# Design review: a minibinder against an Mrr domain protein

The target was a bacterial restriction endonuclease type IV Mrr domain-containing protein.

Target sequence: MRGDEARVVAQFSAWLQDAGWQVSTEVDFCDVVATRGGQTLYAEAKGRTTSPGLDVDTMYGQLLRRMLPQVGEDVRYAVVVPQAARTHALRVPEAIRARLNVDVYVVSDEGSVEAVTSPHV

Starting binder sequence: NVSVLEIIKYMVRFLRRFVKSKKGGKDEKGVRRYLKSTVKRILKTIGVTDVTEEDIDDGIELDEEEEELEFLAALRQ

Backbone model:
């Protein structure tokens, strides 16, 4: 649903703002750009769709494409998915996500945000 | 640890899916050239430095093989 992406972006942005981030949306060809101190976060978001697996892979690709050689010391990338796409986003092994500096956030229908971390370390 | 080949394969998978979703292009040589240049750039960005041209070619081929196997498996359902 086209409106569901806007909901996900709004809810993720609000969550970041509560955590002290300064958030901009639809900036630099990115759904969300956030800064906090010396940290920068670039995030791509998706709402509920009929093809979550393909959409999630495309989101990862969109983030990778924008990675730049001059990336500062504390730059992170994120895919932000609705609950329905959680499993698809996490099919990418944690070790791979860590090496690519891409984090996963899951936004519920109610707007709660899960910052996914590996339970095994 | 994660192998360099595995990292490249996932990068290729994601970039190929992105390119195909946004462009109607069917030029596989153009896509391959894009994948090689973009993977090199990203590897440098994330600090993976012991990568040869052959490593990148191998990752591209590995992704192609896996996507073909996934496609064939989907047909059998």
């Amino acid at each position: 649903m086209r409106g569901d992406e806007a909901r996900v972006v709004a809810q993720f942005s609000a969550w970041l703002q509560d955590a002290g981030w300064q958030v901009s949306t639809e900036v630099d060809f990115c759904d969300v750009v956030a800064t906090r101190g010396g940290q920068t976060l670039y995030a791509e978001a998706k709402g509920r769709t009929t093809s979550p697996g393909l959409d999630v892979d495309t989101m990862y690709g969109q983030l990778l494409r924008r990675m730049l050689p001059q990336v500062g010391e504390d730059v992170r990338y994120a895919v932000v998915v609705p609950q329905a796409a959680r499993t698809h986003a996490l099919r990418v092994p944690e070790a791979i996500r860590a090496r690519l500096n891409v984090d996963v956030y899951v936004v519920s229908d109610e707007g709660s945000v899960e910052a996914v971390t590996s339970p095994h370390v | 640890n994660v192998s360099v080949l595995e990292i490249i394969k996932y990068m290729v998978r994601f970039l190929r899916r992105f390119v195909k979703s946004k462009k109607g292009g069917k030029d596989e040589k153009g896509v391959r050239r894009y994948l090689k240049s973009t993977v090199k750039r990203i590897l440098k960005t994330i600090g993976v430095t012991d990568v040869t041209e052959e490593d990148i070619d191998d990752g591209i081929e590995l992704d192609e093989e896996e996507e073909e196997l996934e496609f064939l498996a989907a047909l059998r359902q």

However plausible they look, all structures and binding effects described here were computed, not measured.

## 1. Mutant p.Phe14Leu

Phe14, in the binder's first helix, rested against target Asp57, Tyr60, Leu64 and Val92. With p.Phe14Leu, predicted affinity was similar to that of the starting design, which remained the parent. Leucine reached the same four residues, which may have sufficed in this setting, although binder Met11 lost target Leu64 and binder Ile46 lost its backbone hydrogen bond to target Arg99.

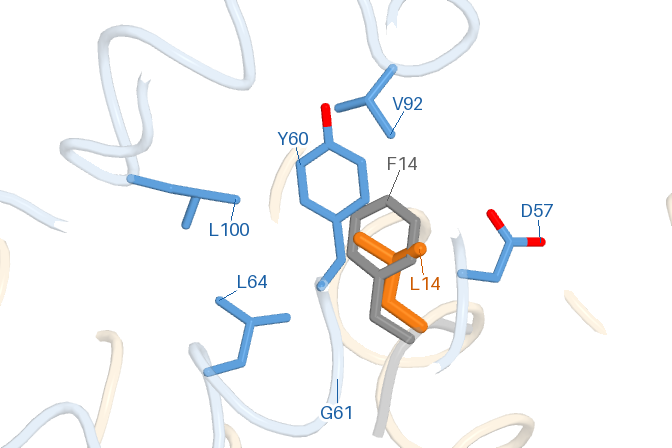
The p.Phe14Leu swap, with the old side chain in gray, the new one in orange, and target residues including Asp57, Tyr60, Leu64 and Val92 in blue. Each close-up shows one of several predicted models, with close polar atoms joined by dashes; only those that persist from model to model count as bonds in the text.

## 2. Mutant p.Phe18Leu

One turn along, binder Phe18 covered target Thr58, Gly61, Gln62 and Arg65. Once p.Phe18Leu was in the sequence, computed affinity was essentially unchanged, and the parent stayed. Leucine kept all but Thr58, and the binder's Ile46 hydrogen bond disappeared again. The aromatic ring seemed dispensable here.

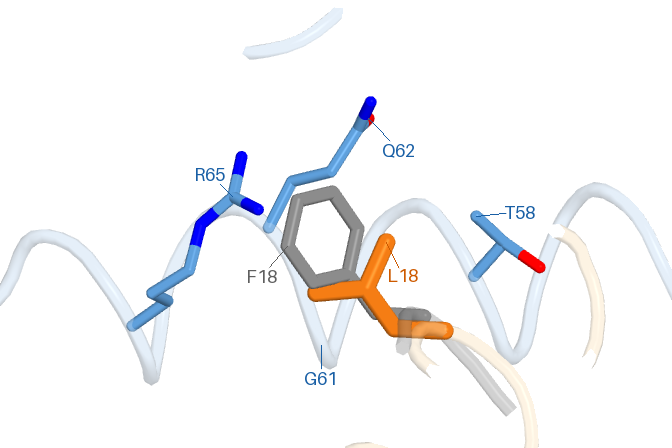
The p.Phe18Leu swap beside target Thr58, Gly61, Gln62 and Arg65.

## 3. Mutant p.Glu6Asp, p.Leu15Phe, p.Arg17Ile, p.Tyr34Phe

In the binder's first helix, Glu6 grazed target Ile96, Leu15 met target Leu64 and Arg65, and Arg17 lay against target Leu54 while forming a salt bridge with Asp57. Tyr34, in its second helix, brushed target Arg65. Carrying all four swaps, the binder formed a weaker predicted interaction than the parent, and none was kept.

Ile17 retained Leu54 but lost the salt bridge, Phe15 traded Leu64 for Gly61, Phe34 settled against Arg65, and Asp6 stayed peripheral. Binder Met11 and Phe18 also shed contacts. Lost charge pairing and disturbed packing were both plausible causes, but no swap was isolated.

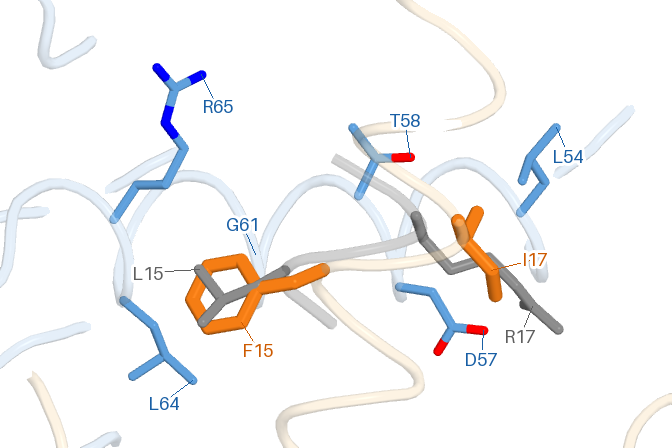
The p.Leu15Phe and p.Arg17Ile swaps near target Leu54, Asp57, Gly61, Leu64 and Arg65.

## 4. Mutant p.Val2Ile

Val2, in the binder's N-terminal loop, touched target Ala95 and Ile96. The modelled grip of the p.Val2Ile mutant neither tightened nor loosened appreciably, so valine stayed. Isoleucine met the same pair, suggesting that its extra carbon found little more to bury.

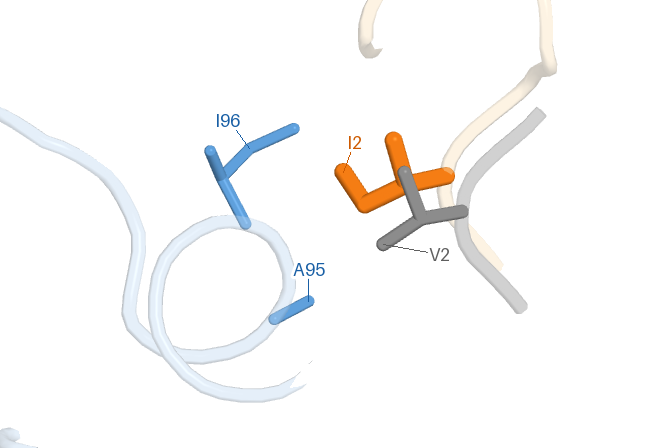
The p.Val2Ile swap beside target Ala95 and Ile96.

## 5. Mutant p.Ser21Gln

Ser21, in the binder's first helix, only just reached target Thr58. With p.Ser21Gln, the binder was predicted to bind much as before, and the swap was dropped. The longer glutamine made fuller contact with Thr58, perhaps too peripheral a gain to matter.

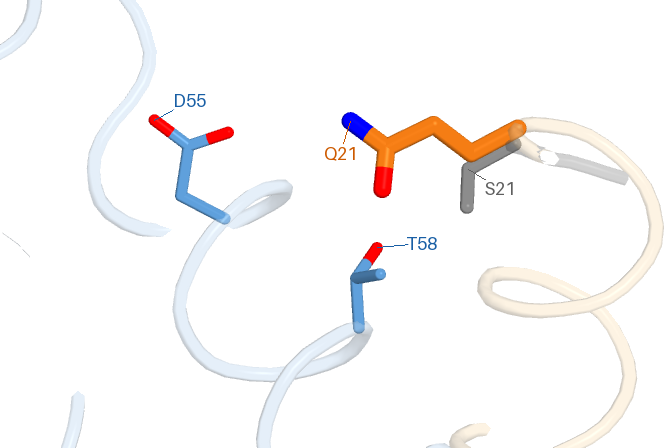
The p.Ser21Gln swap near target Asp55 and Thr58.

## 6. Mutant p.Ile42Val

Ile42, in the binder's second helix, leaned on target Leu64. The p.Ile42Val mutant showed improved predicted binding and became the parent. Valine still met Leu64, while binder Ile46 gained contact with target Leu100 and gave up its backbone hydrogen bond to Arg99. A smaller side chain may have let the helix sit more comfortably against these target leucines.

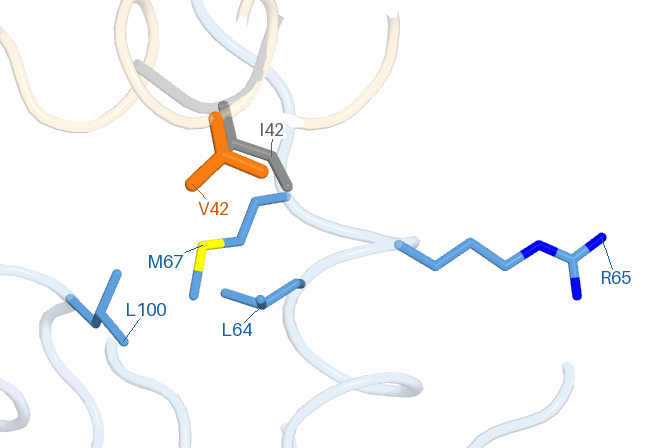
The p.Ile42Val swap with target Leu64, Arg65, Met67 and Leu100.

## 7. Mutant p.Ile7Val

Ile7, in the binder's first helix, lay against target Arg99. For p.Ile7Val, predicted affinity was similar to that of the new parent, which was retained. Valine preserved the contact, so the missing carbon probably contributed little.

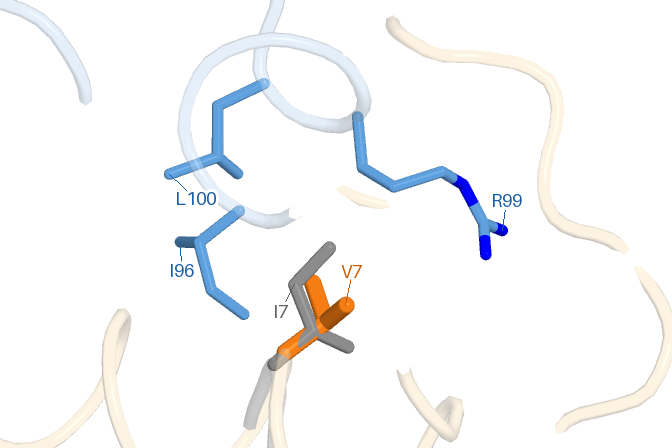
The p.Ile7Val swap near target Ile96, Arg99 and Leu100.

## 8. Mutant p.Phe14Tyr

Binder Phe14 still sat among target Asp57, Tyr60, Leu64 and Val92. Once p.Phe14Tyr was in the sequence, computed affinity was lower, and phenylalanine stayed. Tyrosine lost Leu64, while binder Arg17 and Phe18 lost target Leu54 and Thr58, respectively. Accommodating a hydroxyl in this largely nonpolar site probably displaced the ring and its neighbours.

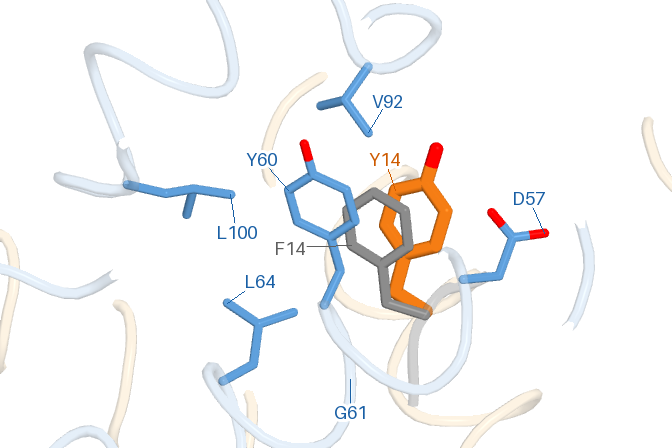
The p.Phe14Tyr swap among target Asp57, Tyr60, Leu64 and Val92.

## 9. Mutant p.Ile7Leu, p.Leu15Tyr, p.Ser21Glu, p.Arg41Asp

Binder Ile7 touched target Arg99, binder Leu15 met target Gly61 and Leu64, and binder Ser21 skimmed target Thr58. From the binder's second helix, Arg41 hydrogen-bonded to the target backbone at Arg65 and Met67. With these four swaps, the modelled interaction was weaker than the parent's, and the set was discarded.

Leu7 added target Ile96 and Leu100, and Glu21 rested on Thr58, but Tyr15 made only glancing contacts and Asp41 held none steadily. An aspartate side chain cannot replace arginine as a donor to backbone carbonyls, which may explain part of the decline, alongside poorer packing at position 15.

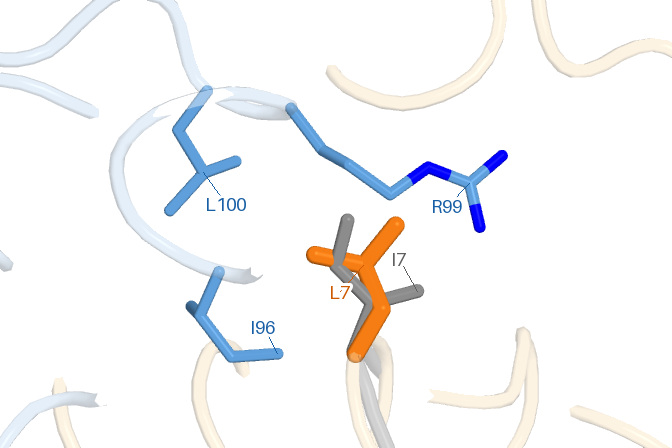
The p.Ile7Leu swap beside target Ile96, Arg99 and Leu100.

## 10. Mutant p.Phe14Gln

This swap put an amide where binder Phe14 met target Asp57, Tyr60, Leu64 and Val92. The mutant's predicted grip loosened sharply, and the parent stood. Glutamine kept only Tyr60 and Leu64. It probably filled the site poorly and paid a price for removing its polar end from water.

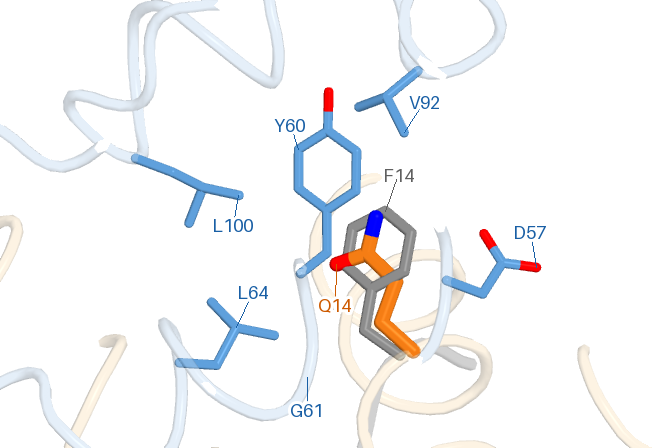
The p.Phe14Gln swap among target Asp57, Tyr60, Leu64 and Val92.

## 11. Mutant p.Phe18Asp

Binder Phe18 lay across target Thr58, Gly61, Gln62 and Arg65, a mostly polar patch. With p.Phe18Asp, the binder was predicted to bind more tightly, and the swap joined Val42 in the parent. Aspartate kept Gly61 and Gln62 and formed a salt bridge with Arg65. Since leucine had made little difference here, charge pairing was the likely benefit, apparently outweighing the loss of Thr58 and of binder Thr45's contact with target Met67.

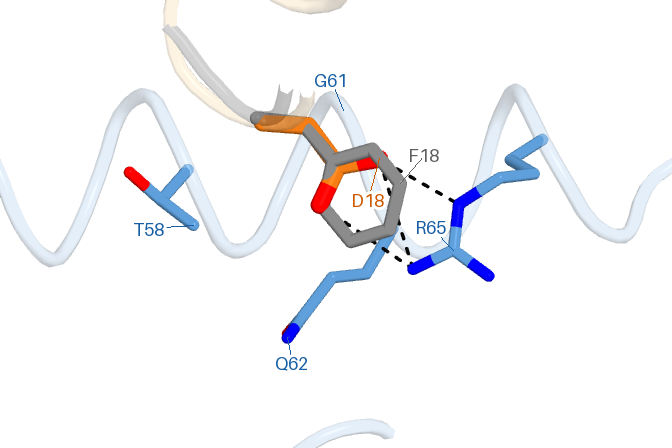
The p.Phe18Asp swap beside target Thr58, Gly61, Gln62 and Arg65.

## 12. Mutant p.Val2Ala, p.Arg17Asn, p.Asp18Pro, p.Ile46Glu

Binder Val2 touched target Ala95 and Ile96, binder Arg17 rested on target Leu54 and Asp57, and binder Asp18 paired with target Arg65. In the binder's second helix, Ile46 met target Leu100. The mutant showed greatly reduced binding in the prediction and was not kept.

Ala2 preserved its contacts, but Asn17 and Pro18 had no lasting ones, and Glu46 merely brushed target Arg99, Leu100 and Asn101. Binder Arg41 also lost its bond to target Met67, and binder Thr45 lost target Pro69. The missing salt bridge, a proline within a helix and a charge beside Leu100 could all have contributed.

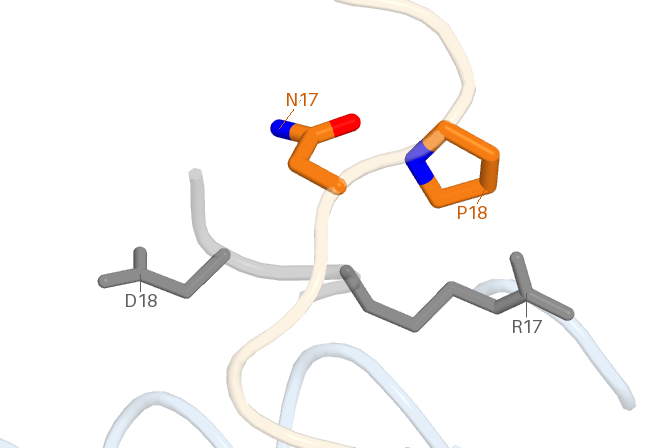
The p.Asp18Pro and p.Arg17Asn swaps, with the old binder overlaid on the new pose and no target residue near enough to draw.

## 13. Mutant p.Phe14Leu

This swap recurred in a parent now carrying Val42 and Asp18, where binder Phe14 still touched target Asp57, Tyr60, Leu64 and Val92. Predicted affinity was lower than the parent's, so phenylalanine remained. Leucine reached the same residues, and binder Lys44 gained target Pro69, so the contacts did not explain the decline. Tolerance for the smaller side chain apparently depended on the surrounding sequence.

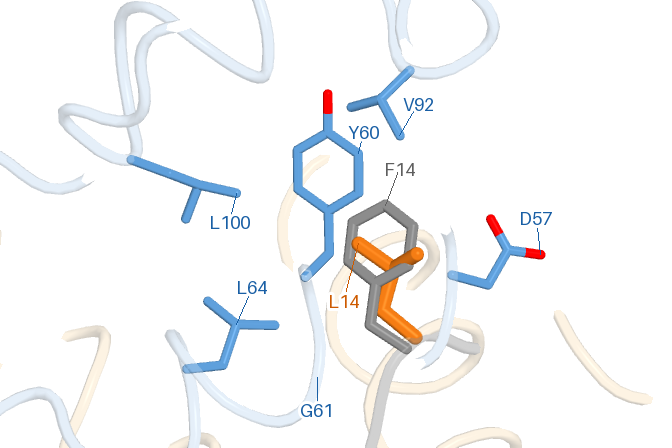
The p.Phe14Leu swap with target Asp57, Tyr60, Leu64 and Val92.

## 14. Mutant p.Tyr10Phe, p.Asp18Arg, p.Arg41Glu, p.Ile46Met

Tyr10, in the binder's first helix, rested on target Pro93 and Ile96. Binder Asp18 paired with target Arg65, binder Arg41 bonded to the target backbone, and binder Ile46 met target Leu100. Once all four swaps were in, computed affinity was far lower, and the parent stayed.

Phe10 added target Val92 and Met46 added target Arg99. Arg18 hydrogen-bonded to target Gln62 but put positive charge beside Arg65, while Glu41 lost the backbone bonds and only grazed target Leu68. Packing also shifted elsewhere, with binder Val42 leaving target Leu64 for Leu68. The two charge reversals were the likeliest causes, though neither was tested alone.

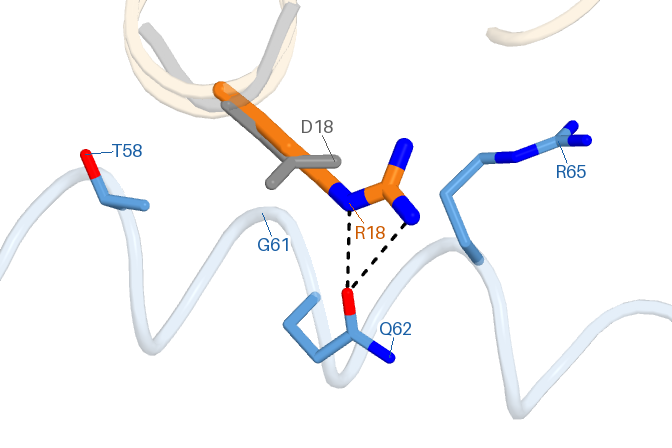
The p.Asp18Arg swap beside target Thr58, Gly61, Gln62 and Arg65.

## 15. Mutant p.Val19Ile

Val19, in the binder's first helix, had no persistent contact with the target. Carrying p.Val19Ile, the binder formed a predicted interaction that roughly matched the parent's, and the parent was unchanged. Isoleucine did not engage the target either, which probably explained the result.

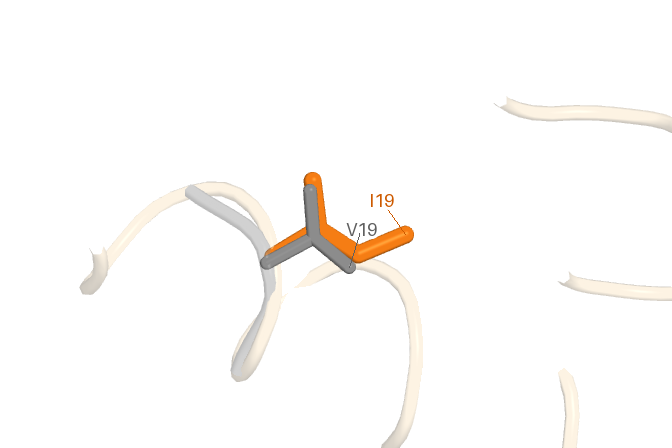
The p.Val19Ile swap, with no target residue close enough to show.

## 16. Mutant p.Thr38Glu

Thr38, in the binder's second helix, lightly touched target Leu64 and Arg65. The modelled grip of p.Thr38Glu was about the same, so threonine stayed. Glutamate only skimmed Arg65 and formed no salt bridge, suggesting that an acid needed precise placement to help. New contacts from binder Arg41 to the target's Leu64 backbone and from binder Thr45 to target Met67 brought no evident benefit.

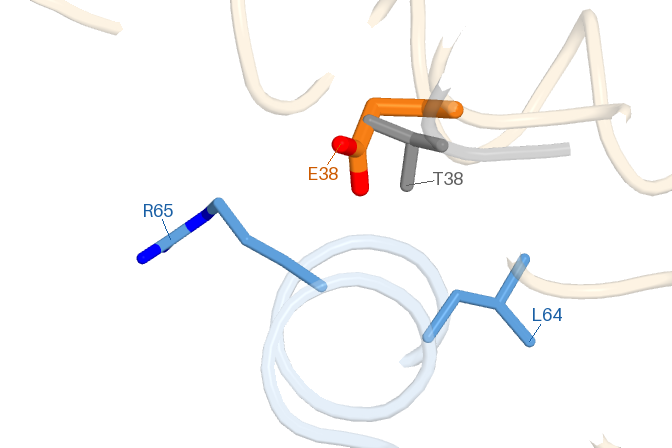
The p.Thr38Glu swap near target Leu64 and Arg65.

## 17. Mutant p.Lys22Gln

Lys22, in the binder's first helix, made marginal contact with target Arg65. With p.Lys22Gln, the binder was expected to bind about as before, and lysine was retained. Glutamine remained marginal, while binder Arg41 gained target Pro69. Any repulsion between the lysine and Arg65 was probably small.

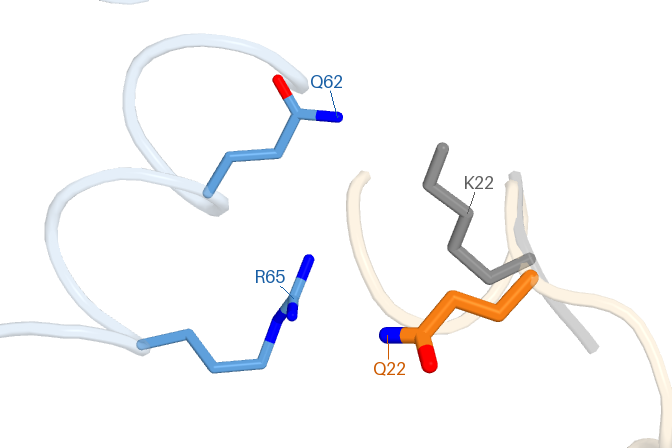
The p.Lys22Gln swap near target Gln62 and Arg65.

## 18. Mutant p.Asn1Gln, p.Val19Ile, p.Gly24Pro, p.Thr45Ile

The binder's loop residues Asn1 and Gly24, like Val19, made no sustained target contact, while Thr45 in its second helix touched target Leu68 and Pro69. The mutant showed improved predicted binding, and all four swaps were carried forward.

Gln1, Ile19 and Pro24 stayed off the interface, whereas Ile45 spanned target Met67, Leu68 and Pro69. Binder Leu15 and Tyr34 settled against target Arg65, and binder Arg41 added a hydrogen bond to the target's Leu64 backbone. Isoleucine plausibly suited the nonpolar target loop better than threonine, but its effect could not be separated from the others, such as proline stiffening a binder loop.

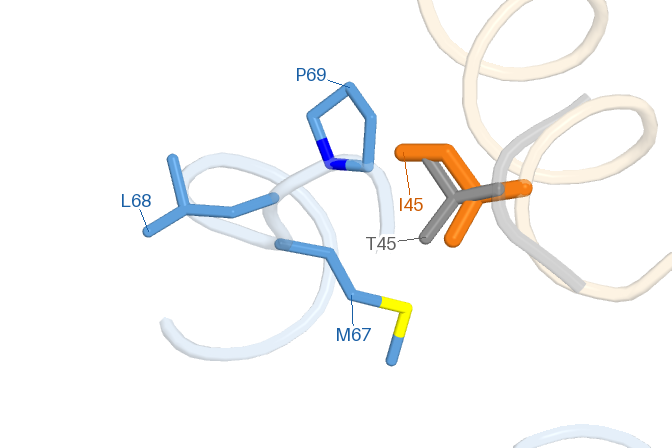
The p.Thr45Ile swap beside target Met67, Leu68 and Pro69.

## The resulting design and what the target wants

The best design came from mutant 18 and carried p.Asn1Gln, p.Phe18Asp, p.Val19Ile, p.Gly24Pro, p.Ile42Val and p.Thr45Ile. Its predicted binding was far better than the starting design's, and its interface was modelled with confidence.

Final binder sequence: QVSVLEIIKYMVRFLRRDIKSKKPGKDEKGVRRYLKSTVKRVLKIIGVTDVTEEDIDDGIELDEEEEELEFLAALRQ

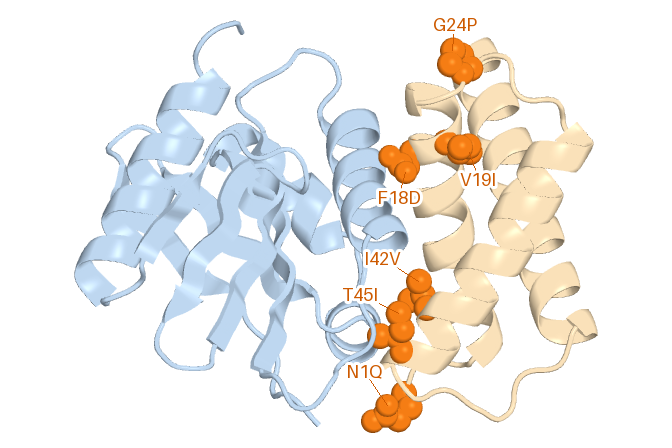
The whole final complex, with the target pale blue, the binder pale orange and side chains that differ from the start as orange spheres.

The predictions favored a nonpolar core built around binder Phe14, facing target Tyr60, Leu64 and Val92. Tyrosine and especially glutamine were disfavored there, and leucine was tolerated only in the starting background. Valine was preferred to isoleucine at binder position 42, against target Leu64. Binder Met11 and Leu15 shared that leucine, while binder Val2, Ile7 and Tyr10 covered the target surface around Pro93, Ile96 and Arg99.

Around this core, the predictions favored aspartate at binder position 18 to pair with target Arg65. With less certainty, because the evidence came from combined swaps, they favored binder Arg41 for bonding to the target backbone, binder Arg17 against target Leu54 and Asp57, and a nonpolar binder Ile45 on the target's Met67–Pro69 loop. On the same grounds, they argued against proline or positive charge at binder position 18, acids at 41 or 46, and aromatic rings at 15. The single swaps tried at binder positions 2, 7, 19, 21, 22 and 38 made little predicted difference.